Engineer: A tryptophan in a loop stands out at this site on the target, an Smr domain-containing protein from the Bacteroidota/Chlorobiota group. The binder is a nanobody, numbered sequentially rather than by an antibody scheme.

Target: MLRRPTLTDDGRAVTLDLHGARIAEAEHLARRAAQEASGAGRSTLRIVHGASTTDWDGGNRTVKTALLDLLDSGALDAWVASEHLTEGAMLLGLSASGAPDRRRLTIGDL

Starting binder: DVQLVESGGGLVQPGGSLRLSCAASGFIFSINQMGWFRQAPGKEREFIGAILGNSGLTYYEVSEKGRFTISRDNSKNTLYLQMNSLRPEDTAVYYCAAAIIYPSGSFKVYWGQGTLVTVSS

Modelled complex:
Amino acid sequence: MLRRPTLTDDGRAVTLDLHGARIAEAEHLARRAAQEASGAGRSTLRIVHGASTTDWDGGNRTVKTALLDLLDSGALDAWVASEHLTEGAMLLGLSASGAPDRRRLTIGDL
Amino acid sequence: DVQLVESGGGLVQPGGSLRLSCAASGFIFSINQMGWFRQAPGKEREFIGAILGNSGLTYYEVSEKGRFTISRDNSKNTLYLQMNSLRPEDTAVYYCAAAIIYPSGSFKVYWGQGTLVTVSS
């Protein structure tokens, strides 16, 4: 079974599941999802990256580590107003903008 | 030379509280991720939680959320762990750690020597 990133959008909240993504792909998709979900008037973006028990073993970065760095650097600040971090996911409150777009976002929009 | 020195451990009764400190030197404190770990006798070292360098955002091992709070004071180069509602199962040596991320994408983790917390009835 091939695991690939997915996106779901219910008109209020967007979930981006990054299981199967390489680091550069995950960074790109996270930034694009924040931009597009904010621009579409969504309230939240949930990014699922999985728990990593190797964050503190030293060595190479993981998808989780890369996304934490992306958030910590301020790279998403234009679109993200609040953050709730868990072991396996980030729940991001998006900056408010106009009325929600009726068209639902898909992974292909990123 | 990176140094991390934990203090504030000791004996505390169940239900009590304790605040641990980690004095840091030898790196830029305010921009590197730091965390707390613990190791009970005969068990593997386990993650408690971390604080991100630039933003100061925190995240915790799910089972510890709500009882433990991580904070830091950049003016004193000191990381803190506030532990509340302590239980005998919290008895362990507590370690602070710093993760220094290099431009290459790799990183190195530095560890303190630990401070013992004993929770006994």
């Amino acid at each position: 079974m091939l695991r690939r990133p997915t996106l779901t959008d219910d008109g209020r909240a967007v979930t981006l599941d990054l299981h199967g993504a390489r680091i550069a792909e995950a960074e790109h998709l996270a930034r694009r999802a924040a931009q597009e979900a904010s621009g579409a008037g969504r309230s939240t973006l949930r990014i699922v990256h999985g728990a990593s028990t190797t964050d503190w073993d030293g060595g190479n970065r993981t998808v989780k580590t890369a996304l934490l760095d992306l958030l910590d650097s301020g790279a998403l600040d234009a679109w993200v107003a609040s953050e709730h971090l868990t072991e396996g996911a980030m729940l991001l409150g998006l900056s408010a903008s106009g009325a929600p777009d009726r068209r639902r976002l898909t992974i292909g929009d990123l | 030379d990176v140094q991390l020195v934990e203090s504030g451990g000791g004996l505390v009764q169940p239900g009590g509280s304790l605040r641990l400190s980690c004095a840091a030197s030898g790196f830029i404190f305010s921009i590197n991720q730091m965390g707390w770990f613990r190791q009970a006798p005969g068990k593997e070292r386990e993650f408690i939680g971390a604080i991100l360098g630039n933003s100061g955002l925190t995240y915790y091992e799910v089972s510890e959320k709500g009882r433990f709070t991580i904070s830091r004071d950049n003016s004193k180069n000191t990381l803190y762990l506030q532990m509340n509602s302590l239980r005998p199962e919290d008895t362990a040596v507590y370690y602070c750690a710093a993760a220094i991320i290099y431009p290459s994408g790799s990183f190195k983790v530095y560890w303190g020597q630990g401070t013992l917390v004993t929770v006994s009835s």

Analyst: That is the target's W56, and the site also takes in helix and strand residues. All structures and binding changes here are computed, and none is confirmed by measurement.

Engineer: How would binding shift if the binder took on A99→M in CDR3?

Analyst: It is predicted to strengthen. The starting binder has no reliable placement on the target, whereas here M99 lies against the target's W56 and T65. Methionine's long, flexible side chain plausibly reaches a surface that alanine cannot. This variant becomes the parent.

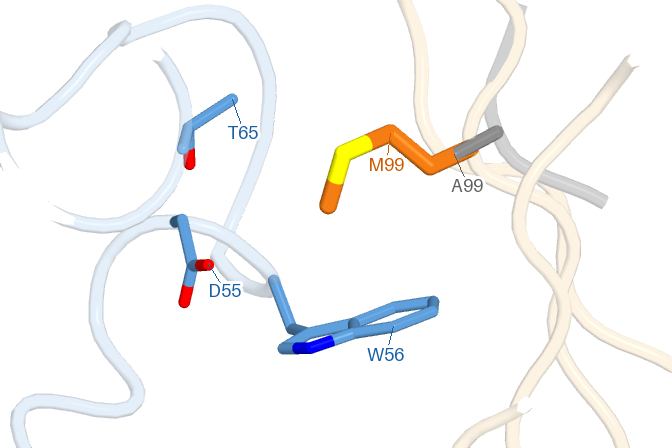
A99→M beside target D55, W56 and T65, with the old side chain gray, the new one orange and target residues blue. These views use one predicted model apiece and draw its polar contacts as dashes; the text follows the consensus of the predictions, so the two can differ.

Engineer: Weaker or stronger: the binder with Y59→Q in CDR2?

Analyst: Much weaker, by prediction. The parent's Y59 rests against the target's K64, L68, L85 and T86, bridging helix and strand. With glutamine no dependable complex emerges, suggesting that this largely nonpolar patch needs the ring.

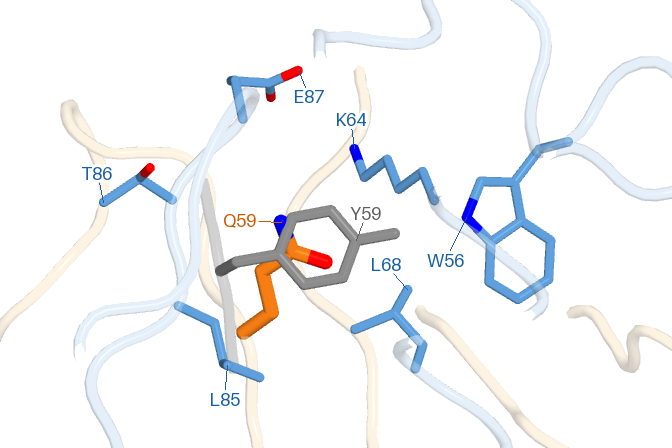
Y59→Q with target K64, L68, L85 and T86.

Engineer: How does the A50→L variant bind compared with the parent?

Analyst: It is expected to bind far more weakly. A50, in CDR2, only grazes the target's W56, and with leucine the binding arrangement becomes uncertain. There may be little room beyond alanine's methyl group.

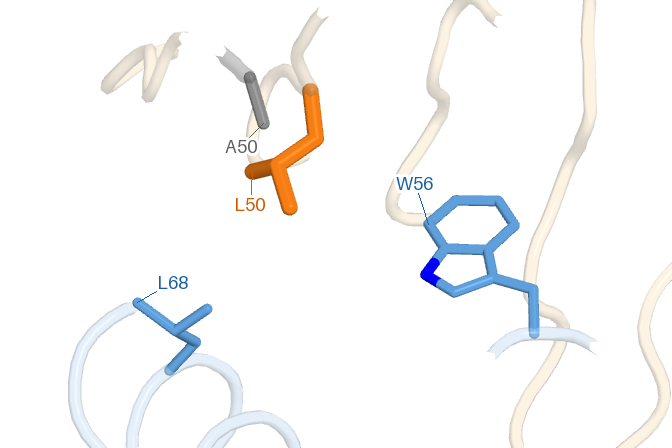
A50→L with target W56 and L68.

Engineer: Would G35→N/M99→W bind less well than the parent?

Analyst: Yes, far less well in the prediction. Binder G35, in CDR1, brushes the target's W56, while M99 meets both W56 and T65. The variant has no convincing pose. Both mutations add bulk near the same ring, so crowding is plausible, but either could be responsible.

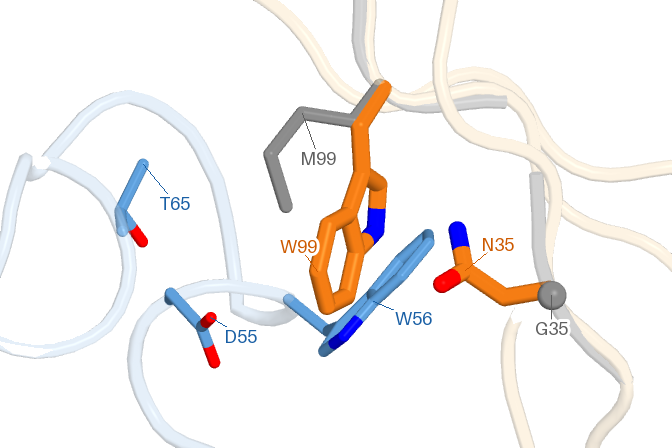
G35→N/M99→W laid onto the parent's pose, with target D55, W56 and T65.

Engineer: How would binding shift with Y59→K?

Analyst: It is predicted to weaken sharply. The binder again lacks a reliable placement once its tyrosine leaves the target's L68 and L85. Lysine offers no flat face, and its charge may be unwelcome near the target's K64.

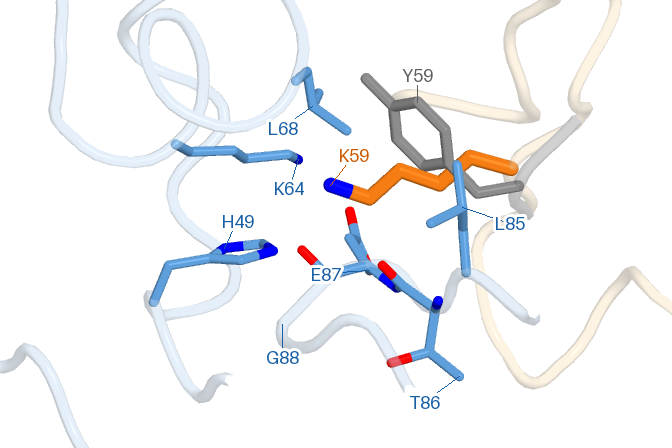
Y59→K laid onto the parent's pose, with target K64, L68, L85 and E87.

Engineer: Weaker or stronger with G53→S in CDR2?

Analyst: Weaker, as modelled. Glycine hardly meets the target's D72, whereas serine hydrogen-bonds to it through both backbone and side chain. Those contacts look favorable and do not explain the loss.

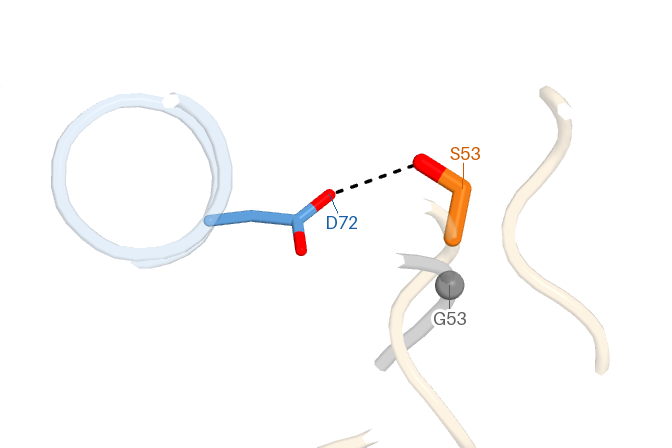
G53→S with target D72.

Engineer: How does Y59→W/V109→S compare with the parent?

Analyst: Its predicted binding is weaker. In the parent, Y59 covers the patch around target L68 and L85, and V109 in CDR3 touches target W56. The variant cannot be placed with confidence. Tryptophan may be too large or serine too small and polar, but the effects are not separated.

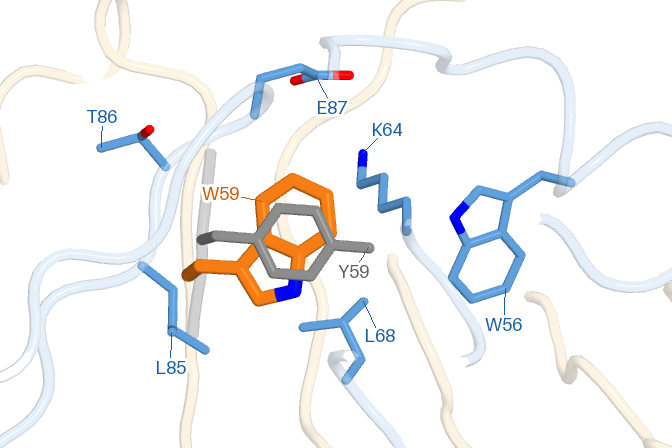
Y59→W with target K64, L68, L85 and T86.

Engineer: Would S55→F/T58→Y, both in CDR2, bind less well?

Analyst: Yes, the computed loss is large. Binder S55 hydrogen-bonds to target D72 through backbone and side chain, while T58 skims target L85. The variant has no trustworthy pose. Phenylalanine cannot replace serine's hydroxyl, though the bulk of either new ring could also matter.

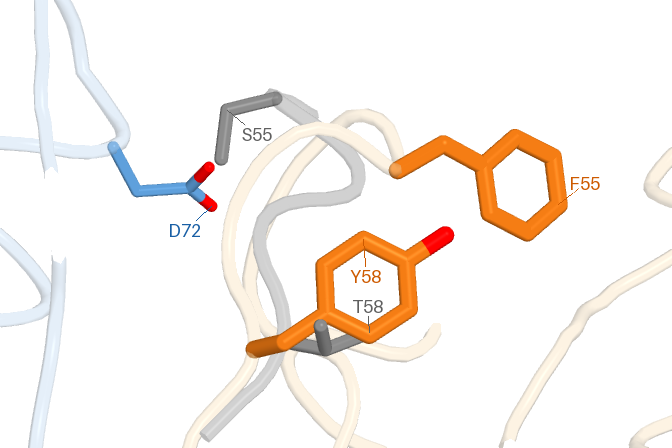
S55→F/T58→Y laid onto the parent's pose, with target D72.

Engineer: What would L57→N in CDR2 do to binding?

Analyst: It is expected to weaken it greatly. The parent's L57 nestles against the target's L71, E83 and L85, and with asparagine the complex becomes uncertain. A polar amide is probably a poor partner for those leucines.

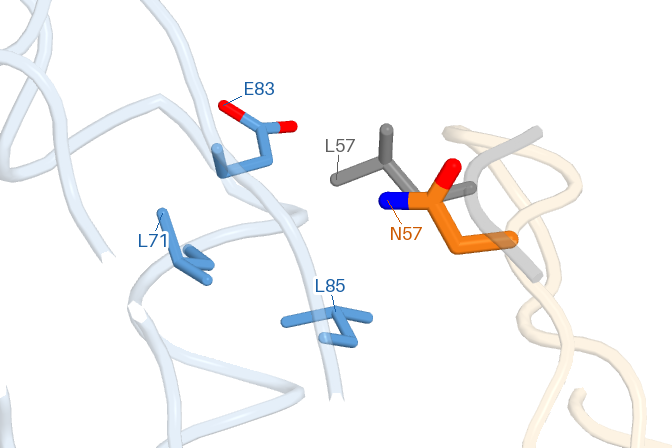
L57→N with target L71, E83 and L85.

Engineer: Weaker or stronger: F107→Y in CDR3?

Analyst: Stronger, by prediction. Phenylalanine lies along the target's loop at G59, N60 and R61. Tyrosine keeps those contacts, reaches target D55 and G58, and hydrogen-bonds to the D55 backbone, while its own backbone bonds with that of G59. The added hydroxyl probably anchors the ring on the loop. The new parent carries A99→M/F107→Y.

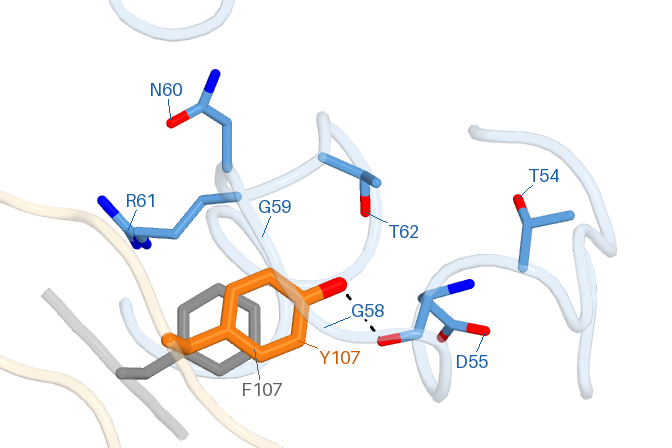
F107→Y with target D55, G58, G59, N60 and R61.

Engineer: How does A50→K/Y107→F bind compared with that parent?

Analyst: Far more weakly, as computed. The parent's A50 now sits against target W56, and its Y107 bonds to the target's D55 backbone. The variant gives up that hydroxyl and has no reliable pose. Since F107 allowed a pose earlier, a long, charged lysine beside W56 is the likelier disruption.

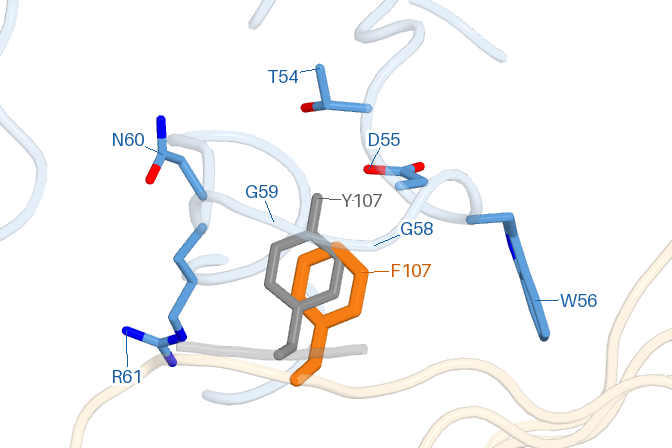
Y107→F with target D55, W56, G59 and R61.

Engineer: Would V109→I bind less well than the parent?

Analyst: Yes, predicted binding drops steeply. Isoleucine keeps valine's contact with target W56 and adds target G59, but binder Y107 loses its hydrogen bond and packing with target D55. Binder Y59 gains a hydrogen bond to W56 and leaves target L85. Even a little extra bulk here seems to unsettle other contacts.

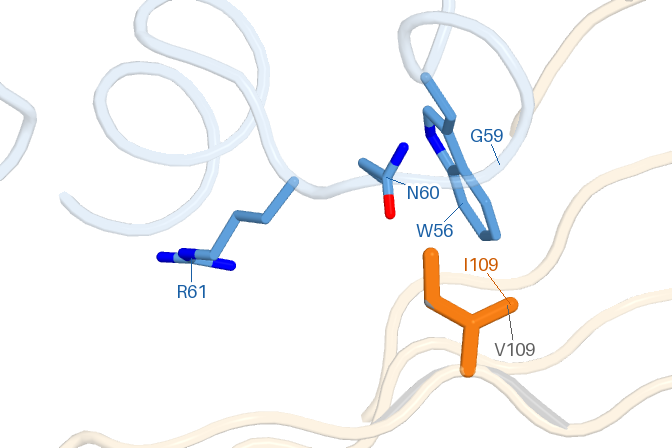
V109→I, with the parent laid onto the new pose, beside target W56 and G59.

Engineer: How would binding shift with F29→S/I101→F?

Analyst: It is predicted to strengthen greatly. Binder position 29, in CDR1, has no lasting target contact before or after. In CDR3, I101 only brushes target R61 and D69, whereas F101 settles against R61, and aromatic rings often pair well with arginine. Binder L52 gains contact with target L85, and M99 with target D55, while S55 loses packing with target D72, and L57 with target L71. F101 is the more visible explanation, but neither mutation is isolated. Both pass into the parent.

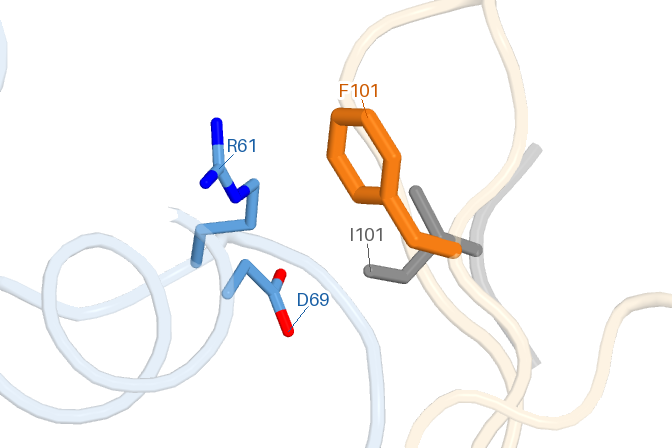
I101→F with target R61 and D69.

Engineer: Weaker or stronger with L52→Y/L57→W in CDR2?

Analyst: Much weaker, as modelled. L52 touches target L68, D72 and L85; tyrosine leaves L85 and hydrogen-bonds to target D69 and the T65 backbone. W57 keeps target E83 and L85 and adds L71 and D72. However, binder G53 and N54 lose their backbone bonds to D72, though the N54 side chain gains one, and binder Y59 trades target K64 for T53 and T65. The larger rings may push CDR2 out of position.

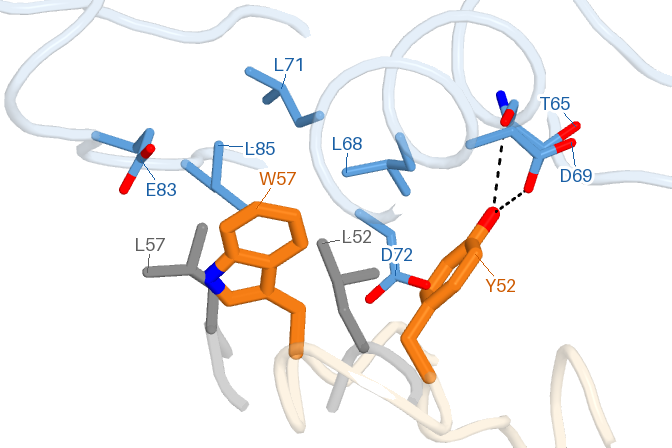
L52→Y/L57→W with target T65, L68, D69, D72 and L85.

Engineer: How does G53→R/V109→F compare with the parent?

Analyst: It is expected to bind far more weakly. R53 keeps the backbone bond to target D72, and F109 still meets target W56. Yet binder L52 loses target L85, and M99 loses target D55. Either larger side chain could be disturbing the fit.

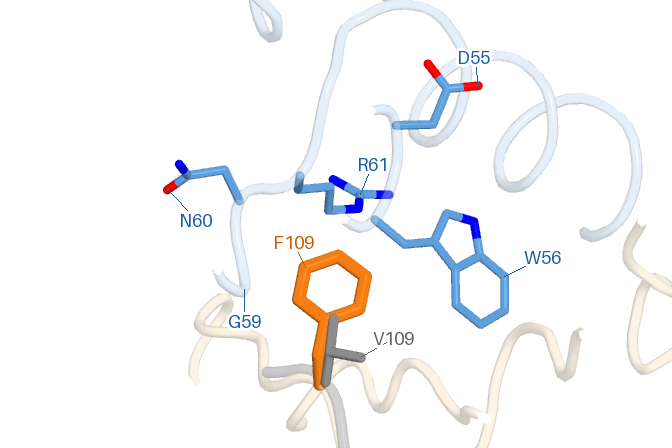
V109→F, with the parent laid onto the new pose, beside target D55, W56 and G59.

Engineer: Would T58→F bind less well?

Analyst: Yes, far less well by prediction. Threonine and phenylalanine alike make only glancing contact with target L85. Elsewhere, binder N54 gains a hydrogen bond to target D72, L57 regains target L71, and G105 forms a backbone bond with target R61. These contacts leave the loss unexplained.

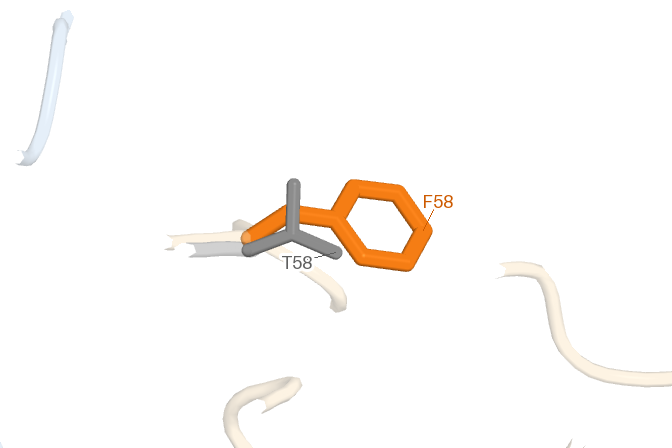
T58→F, with no target residue close enough to be drawn.

Engineer: How would binding shift with N54→K/V109→Q?

Analyst: It is predicted to fall sharply. K54 keeps asparagine's packing and backbone bond with target D72. Q109 stays against target W56 and adds hydrogen bonds to the D55 and W56 backbone, but binder L52 loses target L85, and M99 loses target T65. The new bonds may not repay the lost packing, and neither mutation can be blamed alone.

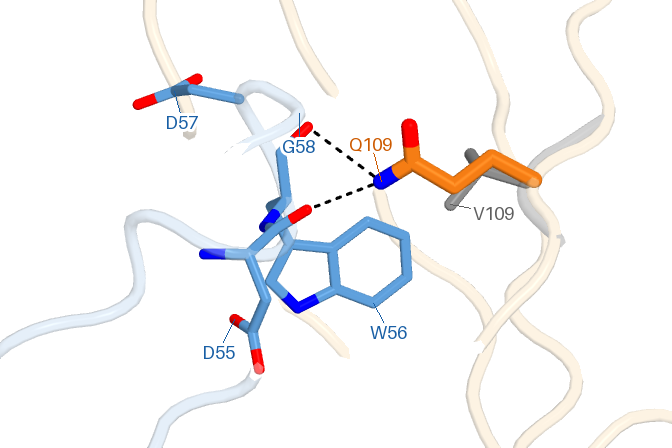
V109→Q, with the parent laid onto the new pose, beside target D55 and W56.

Engineer: Which design comes out best overall?

Analyst: The one carrying F29→S/A99→M/I101→F/F107→Y. It has a confidently modelled interface and is predicted to bind far better than the start.

Final binder: DVQLVESGGGLVQPGGSLRLSCAASGFISSINQMGWFRQAPGKEREFIGAILGNSGLTYYEVSEKGRFTISRDNSKNTLYLQMNSLRPEDTAVYYCAAMIFYPSGSYKVYWGQGTLVTVSS

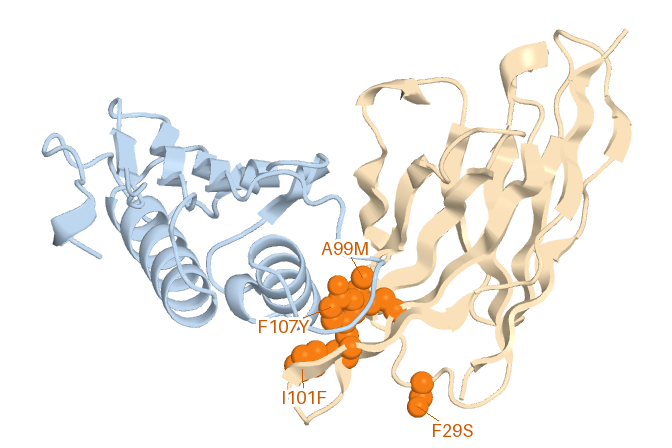
The whole final complex, with the target pale blue, the binder pale orange and side chains that differ from the start as orange spheres.

Engineer: What does this target want from a binder?

Analyst: The predictions favor a snug, mostly nonpolar pocket for the target's W56, formed by binder Q33, F37, A50, A97, M99 and V109. That means flexible methionine at 99, small alanine at 50 and valine at 109, where even isoleucine fares poorly. Along the same target loop, they favor binder Y107 bonding to the D55 backbone. Binder F101 against target R61 also looks useful, though it appears only together with F29→S.

On the helix and strand, they favor binder Y59 over target K64, L68 and L85, with leucines at binder 52 and 57 alongside. The binder's G53, N54 and S55 hold target D72 through their backbone and the serine hydroxyl.

They argue against more bulk around the W56 pocket, glutamine or lysine at binder 59, asparagine at 57 and extra aromatic rings in CDR2. They also caution against choosing a mutation for new hydrogen bonds alone, since several variants gain them and are still predicted to bind more weakly.